Variants of a nanobody against a T9SS C-terminal target domain-containing protein

The target is a T9SS C-terminal target domain-containing protein from an Ignavibacteriales bacterium.

Target sequence: MAEKFGKYSYRLKQIDHDGSFKYSNEIEVLIQPGKFSLEQNYPNPFNPSTKISWQSPVRSWQTLKVYDVLGNEVATLLNEEKEAGSYEVEFQSAARLPDGQVGNRQLASGVYIYRLQVYPANSEVGSFTDTKKMILLR

Starting nanobody, numbered sequentially and not by an antibody scheme: QVQLVESGGGLVQAGGSLRLSCAASRSDFRLLPMGWYRQAPGKQRELVADISTSGRTDYADSVKGRFTIARDNAKNTAYLQMNSLKPEDTAVYYCNALLAGAEIEYLWGQGTQVTVSS

Predicted complex (target, then binder):
Amino acid sequence: MAEKFGKYSYRLKQIDHDGSFKYSNEIEVLIQPGKFSLEQNYPNPFNPSTKISWQSPVRSWQTLKVYDVLGNEVATLLNEEKEAGSYEVEFQSAARLPDGQVGNRQLASGVYIYRLQVYPANSEVGSFTDTKKMILLR
Amino acid sequence: QVQLVESGGGLVQAGGSLRLSCAASRSDFRLLPMGWYRQAPGKQRELVADISTSGRTDYADSVKGRFTIARDNAKNTAYLQMNSLKPEDTAVYYCNALLAGAEIEYLWGQGTQVTVSS
Repeated sequence: MAEKFGKYSYRLKQIDHDGSFKYSNEIEVLIQPGKFSLEQNYPNPFNPSTKISWQSPVRSWQTLKVYDVLGNEVATLLNEEKEAGSYEVEFQSAARLPDGQVGNRQLASGVYIYRLQVYPANSEVGSFTDTKKMILLR
Repeated sequence: QVQLVESGGGLVQAGGSLRLSCAASRSDFRLLPMGWYRQAPGKQRELVADISTSGRTDYADSVKGRFTIARDNAKNTAYLQMNSLKPEDTAVYYCNALLAGAEIEYLWGQGTQVTVSS
């Protein structure tokens, strides 16, 4: 069953004997993603870029980082607060070298790991962490 | 080790005001979003107000217009100004913050009692 997210308003319709009617006060219901999730990147394998998608049901501080198989951080794709919702970011295999090292450094073909960490603004919800692998084929 | 220290709680008559403060025990670190929570007897702890690093604020509906959250980044301190207090506001109030470090982590204070008499 597909969920439709968004803000919804509900009210009761009271119909009188003569067919006239009036509505009750409205109640608002906000339907957000019901769970945290981190999706498999697409395309995978990729060259030179891929998209990483995730969901958070609550406003939260979020980080998304990429590591090589040795555990070295090779990119930070996100480190900020976001509202509840579904998100995506593009990851590029090419990286600009620091000044003084001429040229562009490109990541080698291989397996990379991306890790999402989510820290809800309401800490009673509990934090979420997940990781997935992606394959760069140059 | 970093701790959050709340102050400013106490007993107050309905209609009165209190100002809660939450300060970090050390000044050599940075807090990210901060917030105030409360837990009344027999109830679940609930978010009262929060404030982002950029100053964005959110409030529980039950306190909008009466409570104001603020932060002083130079002092690593958050404040909760509570006006027009009602007996329903009686609770233990907790400060919460995200601590920036090698890993991000939540910090909680010990709590401060607020009691509003009729």

All structures and changes in binding described here are computed predictions, not laboratory observations.

What does glycine in place of Leu32 do to the starting nanobody?

Result: Predicted affinity is much higher, and this variant becomes the parent, the design on which further swaps are made. In CDR1, Leu32 rests against the target's Trp61, which glycine hardly reaches. Removing the side chain may let its neighbours settle closer, since the binder's Arg30 now meets Trp61 and its Pro33 meets the target's Glu81 and Ala121.

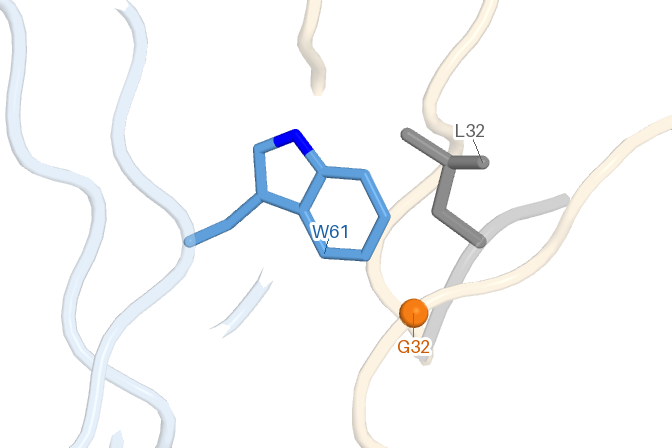
Glycine in place of Leu32 beside Trp61, with the old side chain gray, the new residue orange and the target's residues blue. Each close-up shows one of several predicted models, with close polar atoms joined by dashes; the discussion ignores those that don't recur across predictions.

What about arginine in place of Pro33, the next position in CDR1?

Result: The swap is predicted to be very harmful, and the parent stays. Proline lies against the target's Glu81 and Ala121, whereas the variant has no reliable placement. A long, positive side chain may be unwelcome so near the target's Arg59.

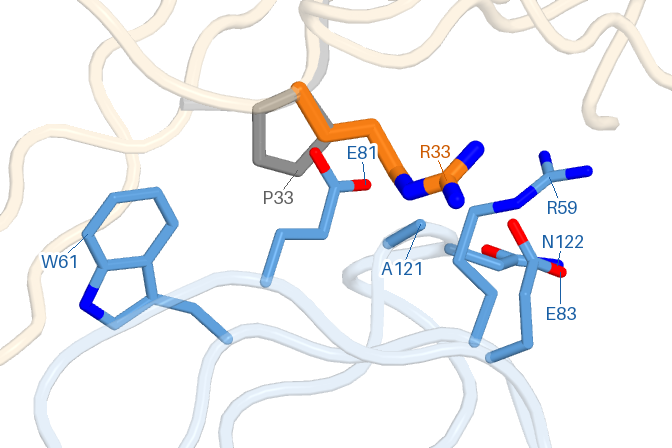
Arginine in place of Pro33, laid onto the parent's pose near the target's Arg59, Trp61, Glu81 and Ala121.

How does the binder fare with asparagine in place of Ser52, serine in place of Asn96 and methionine in place of Tyr106?

Result: It comes out far behind in the prediction, with its position on the target uncertain. In the parent, Ser52 of CDR2 touches the target's Arg59, and Asn96 of CDR3 makes little contact. Tyr106, also in CDR3, lies against the target's Tyr119 and Ser123 and hydrogen-bonds to its Pro120 backbone. Methionine has neither ring nor hydroxyl, a plausible cost, though no swap is isolated.

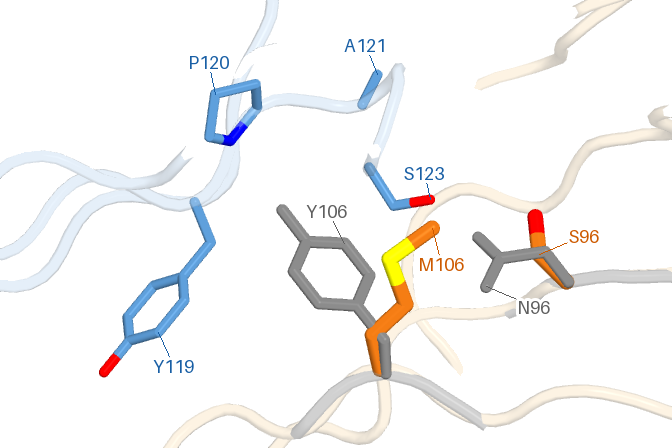
Methionine in place of Tyr106 and serine in place of Asn96, laid onto the parent's pose by the target's Tyr119, Pro120, Ala121 and Ser123.

What follows from lysine in place of Arg56, glycine in place of Asn96 and alanine in place of Leu98?

Result: Together they are predicted to impair binding severely, and no dependable complex emerges. The parent's Arg56, in CDR2, forms a salt bridge with the target's Glu83, while Leu98 in CDR3 nestles against the target's Trp61 and Tyr119. Lysine keeps the charge, but alanine may be too short to cover those rings.

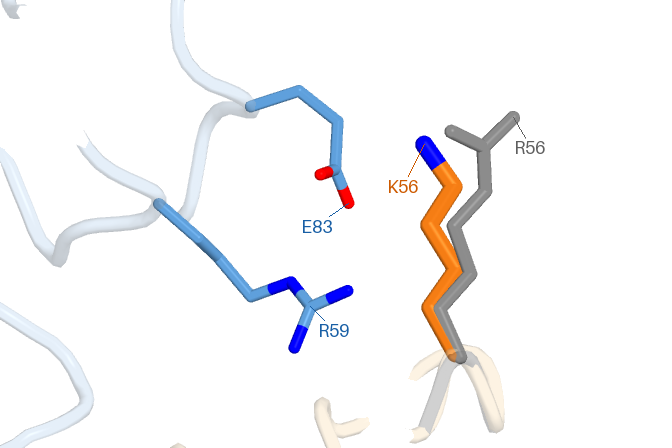
Lysine in place of Arg56, laid onto the parent's pose near the target's Arg59 and Glu83.

What happens with serine in place of Gly32 and proline in place of Ile104?

Result: The pair is predicted to be beneficial and is carried forward. Ser32 only grazes the target's Trp61 and Glu81. In CDR3, Pro104 keeps isoleucine's contact with the target's Tyr119 and adds Thr63, while the binder's Gly101 and Ala102 gain backbone hydrogen bonds to the target's Asn79 and Lys65, respectively. Proline may hold the loop in a suitable shape, offsetting contacts lost at the target's Glu81 and Asn122, but the credit cannot be divided.

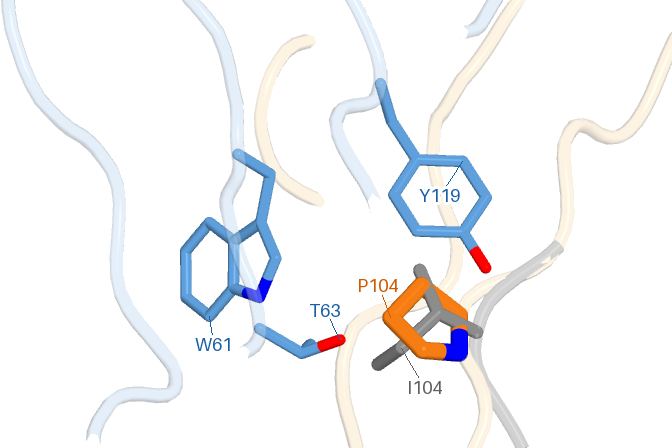
Proline in place of Ile104, with the old binder laid onto the new pose by the target's Trp61, Thr63 and Tyr119.

How do valine in place of Arg30 and valine in place of Leu98 compare with this parent?

Result: Predicted affinity is much lower. Val30 in CDR1 meets the target's Trp61 more fully than arginine does, and Val98 still touches both Trp61 and Tyr119. Among other shifts, the binder's Tyr37 loses a hydrogen bond to the target's Ser123, and its Thr53 gains one to the target's Glu81. These contacts do not readily explain so large a drop.

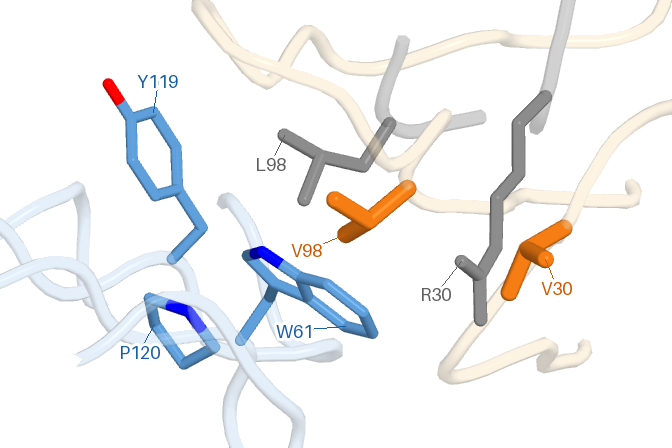
Valine in place of both Leu98 and Arg30, with the target's Trp61, Tyr119 and Pro120.

What is the effect of phenylalanine in place of Asp50 and glutamine in place of Pro104?

Result: The combination is predicted to be strongly deleterious and leaves the binding mode unresolved. It removes the CDR2 carboxylate that pairs with the target's Arg59, along with the proline that sits on the target's Thr63 and Tyr119. Either swap, or their combination, could be responsible.

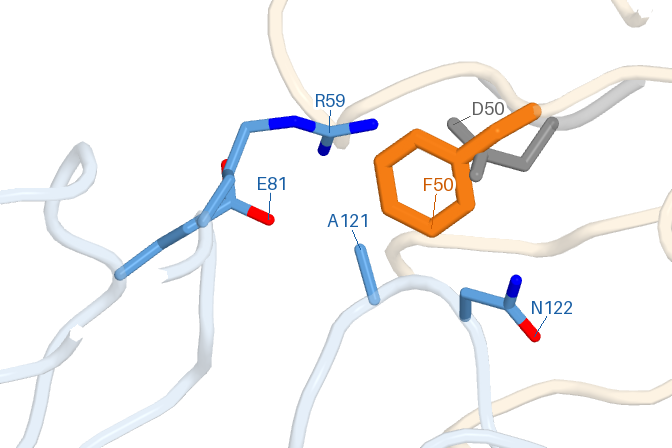
Phenylalanine in place of Asp50, laid onto the parent's pose among the target's Arg59, Glu81, Ala121 and Asn122.

What comes of tryptophan in place of Asp50, phenylalanine in place of Pro104 and valine in place of Tyr106?

Result: This variant falls far behind in the prediction and cannot be placed with confidence. Besides giving up Asp50's salt bridge, it replaces Pro104 and Tyr106, which both lean on the target's Tyr119. Disturbing CDR3 could be enough, so the outcome says little about tryptophan itself.

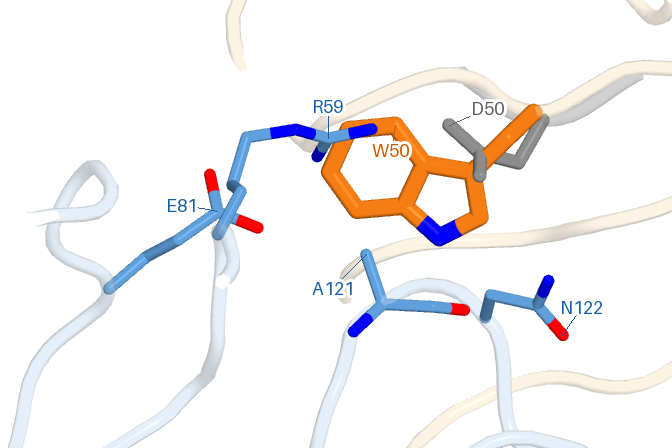
Tryptophan in place of Asp50, laid onto the parent's pose among the target's Arg59, Glu81, Ala121 and Asn122.

What about proline in place of Ala102 and arginine in place of Tyr106?

Result: Predicted affinity is lower, so neither is kept. Pro102 retains the backbone hydrogen bond to the target's Lys65. Arg106 still reaches the target's Pro120 backbone and Ser123 but loses Tyr119, suggesting that the tyrosine ring's packing matters. The binder's Glu103 also comes near the target's Glu73, a possible repulsion.

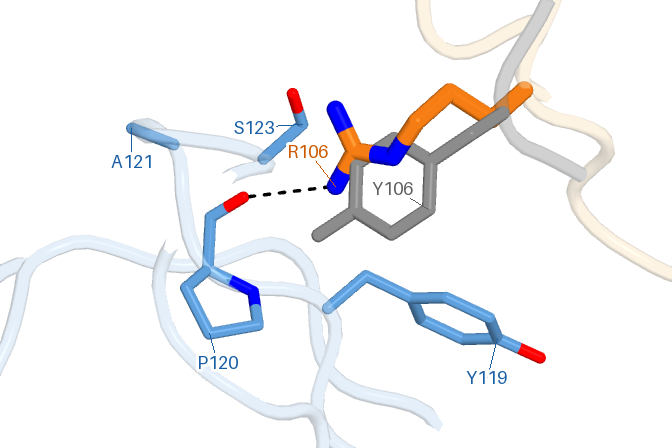
Arginine in place of Tyr106, with the target's Tyr119, Pro120, Ala121 and Ser123.

How does the parent respond to aspartate in place of Arg56 and glutamine in place of Ala102?

Result: The swaps are predicted to be very harmful. Gln102 preserves the backbone bond to the target's Lys65, but Asp56 turns a salt bridge with the target's Glu83 into a meeting of negative charges. The binder's Asp58 also loses its salt bridge to the target's Arg59. The charge reversal seems the likelier cause.

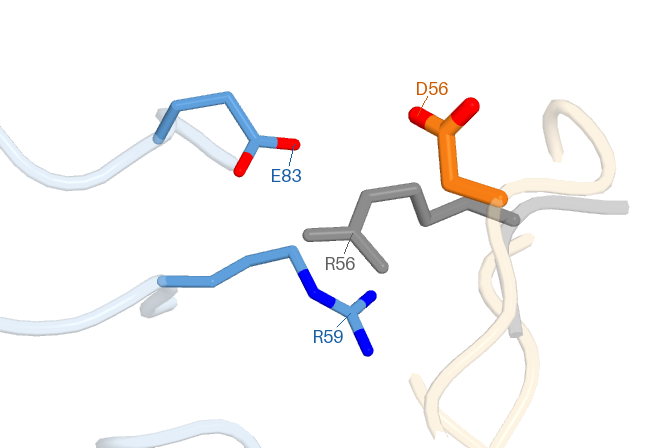
Aspartate in place of Arg56, with the target's Arg59 and Glu83.

What do lysine in place of Asp58 and phenylalanine in place of Tyr106 do?

Result: They are predicted to impair binding greatly, and the modelled complex is unreliable. Lysine puts a positive charge in CDR2 where aspartate pairs with the target's Arg59. Phenylalanine keeps the ring but lacks the hydroxyl that presumably bonds to the target's Pro120 backbone. Both could contribute.

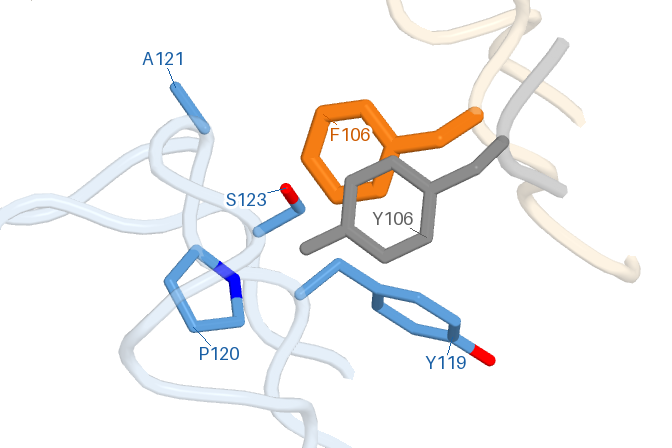
Phenylalanine in place of Tyr106, with the target's Tyr119, Pro120, Ala121 and Ser123.

Where does a variant with serine in place of Arg56 and isoleucine in place of Pro104 stand?

Result: In the prediction it comes out far behind. Serine scarcely reaches the target's Arg59 and Glu83, and the salt bridges from binder positions 56 and 58 disappear. Ile104 touches the target's Tyr119 but not Thr63, and CDR3 loses its backbone bonds to the target's Asn79 and Lys65. This fits the idea that proline shapes the loop.

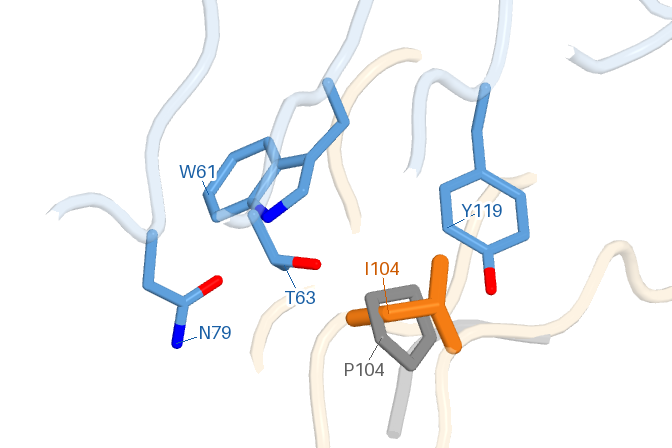
Isoleucine in place of Pro104, with the target's Trp61, Thr63, Asn79 and Tyr119.

What does lysine in place of Pro33 do on its own?

Result: It is predicted to be highly deleterious. The parent's proline rests on the target's Ala121, while the variant finds no convincing position. Arginine behaves alike, which suggests that a long cationic side chain suits this spot near the target's Arg59 poorly, despite the target's nearby Glu81.

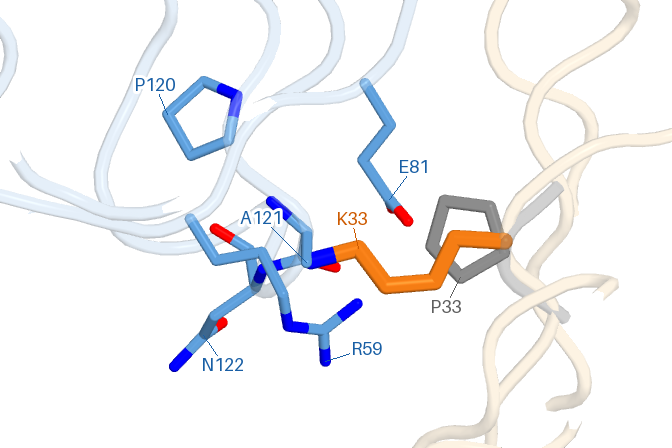
Lysine in place of Pro33, laid onto the parent's pose near the target's Arg59, Glu81 and Ala121.

What happens with tyrosine in place of Pro33, tryptophan in place of Asp50 and histidine in place of Arg56?

Result: The set is predicted to improve binding, and the variant becomes the parent. Where proline touches only the target's Ala121, Tyr33 also spreads over its Arg59, Ser60, Trp61, Glu81 and Pro120, hydrogen-bonding to Glu81 and the Ser60 backbone. Trp50 covers the target's Arg59, Ala121 and Asn122, and His56 keeps contact with Arg59 without arginine's like charge.

The salt bridges from binder positions 50, 56 and 58 are gone, so aromatic packing and hydrogen bonds appear able to replace them. No swap earns the credit alone. Trp50 also occurs in an earlier losing variant, but here it has new neighbours and an unchanged CDR3.

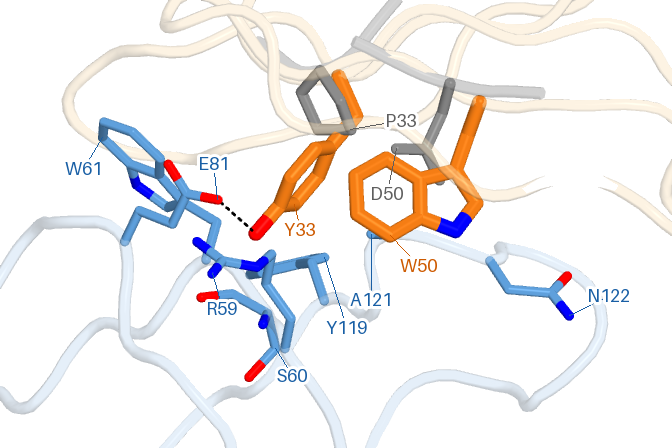
Tyrosine in place of Pro33 and tryptophan in place of Asp50, with the target's Arg59, Ser60, Trp61, Glu81, Ala121 and Asn122.

How do methionine in place of Ser32 and isoleucine in place of Tyr106 fare?

Result: Predicted affinity is far lower, with no trustworthy arrangement of the complex. The parent's Ser32 now sits against the target's Trp61, where methionine would restore leucine-like bulk. Isoleucine cannot offer a side-chain hydrogen bond to the target's Pro120. Crowding and the lost bond are both plausible causes.

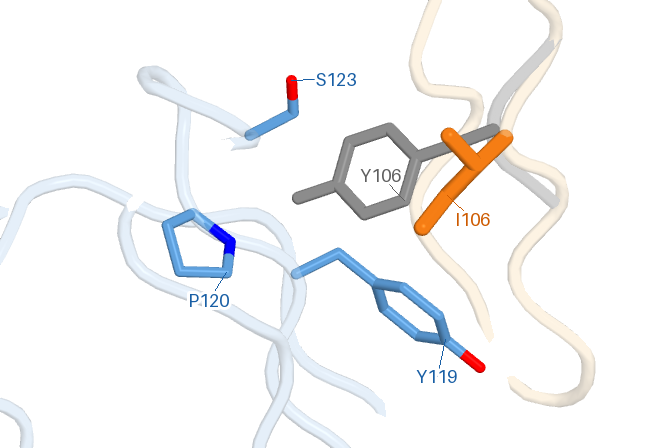
Isoleucine in place of Tyr106, laid onto the parent's pose by the target's Tyr119, Pro120 and Ser123.

What is the effect of glycine in place of Ser32, proline in place of Tyr33 and proline in place of Leu98?

Result: These swaps are predicted to be very harmful, the pose is uncertain, and the parent stays. Gly32 and Pro33 both appear in an earlier parent, but returning to them sacrifices Tyr33's broad contact. Proline at 98 may also distort CDR3 where leucine meets the target's Trp61 and Tyr119.

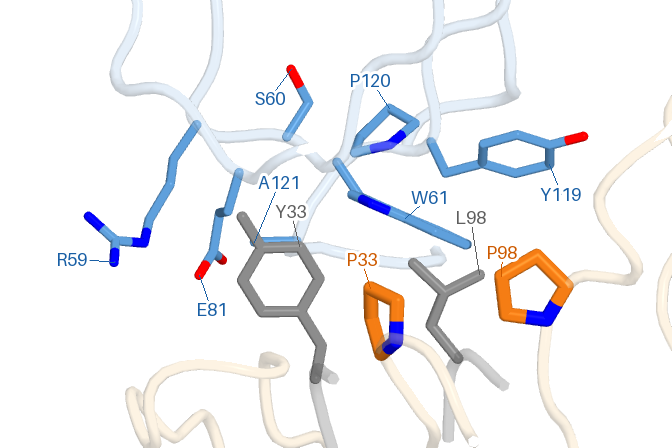
Proline in place of both Tyr33 and Leu98, with the target's Arg59, Ser60, Trp61, Glu81 and Tyr119.

Which design ranks highest overall?

The variant carrying Ser32, Tyr33, Trp50, His56 and Pro104 leads the series. Its predicted affinity is much higher than the starting nanobody's, and its interface is modelled with confidence.

Its sequence: QVQLVESGGGLVQAGGSLRLSCAASRSDFRLSYMGWYRQAPGKQRELVAWISTSGHTDYADSVKGRFTIARDNAKNTAYLQMNSLKPEDTAVYYCNALLAGAEPEYLWGQGTQVTVSS

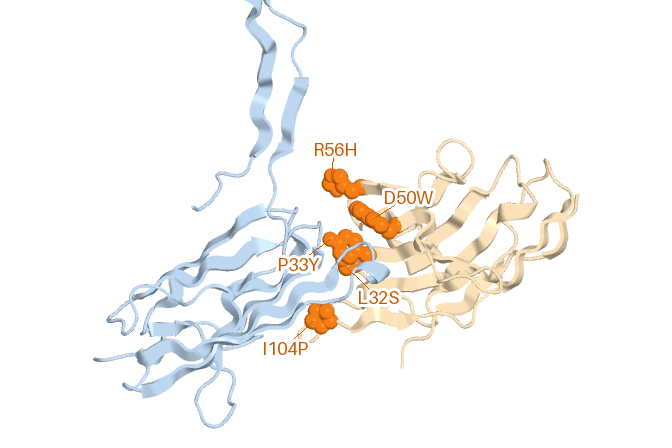
The whole final complex, with the target pale blue, the binder pale orange and the side chains that differ from the start as orange spheres.

What does this target want from a binder?

The predictions favor a small residue at binder position 32, beside the target's Trp61. Around the target's Arg59 they favor Tyr33, Trp50 and His56 as a set of rings, with the tyrosine also supplying hydrogen bonds.

In CDR3 they favor Leu98 against the target's Trp61 and Tyr119, Pro104 against its Thr63 and Tyr119, and Tyr106, which combines ring packing with a bond to the target's Pro120 backbone. The best design also pairs its Glu103 with the target's Lys65 and Arg115, while framework residues Tyr37, Arg45 and Leu47 hold the target's stretch from Ala121 to Glu124, though no swap tests these positions.

The predictions disfavor arginine or lysine at 33 and leucine at 32. Every variant that replaces Leu98, Pro104 or Tyr106 also comes out behind, as do those with aspartate at 56 or lysine at 58, but these swaps always come with others, so their individual costs remain inferences.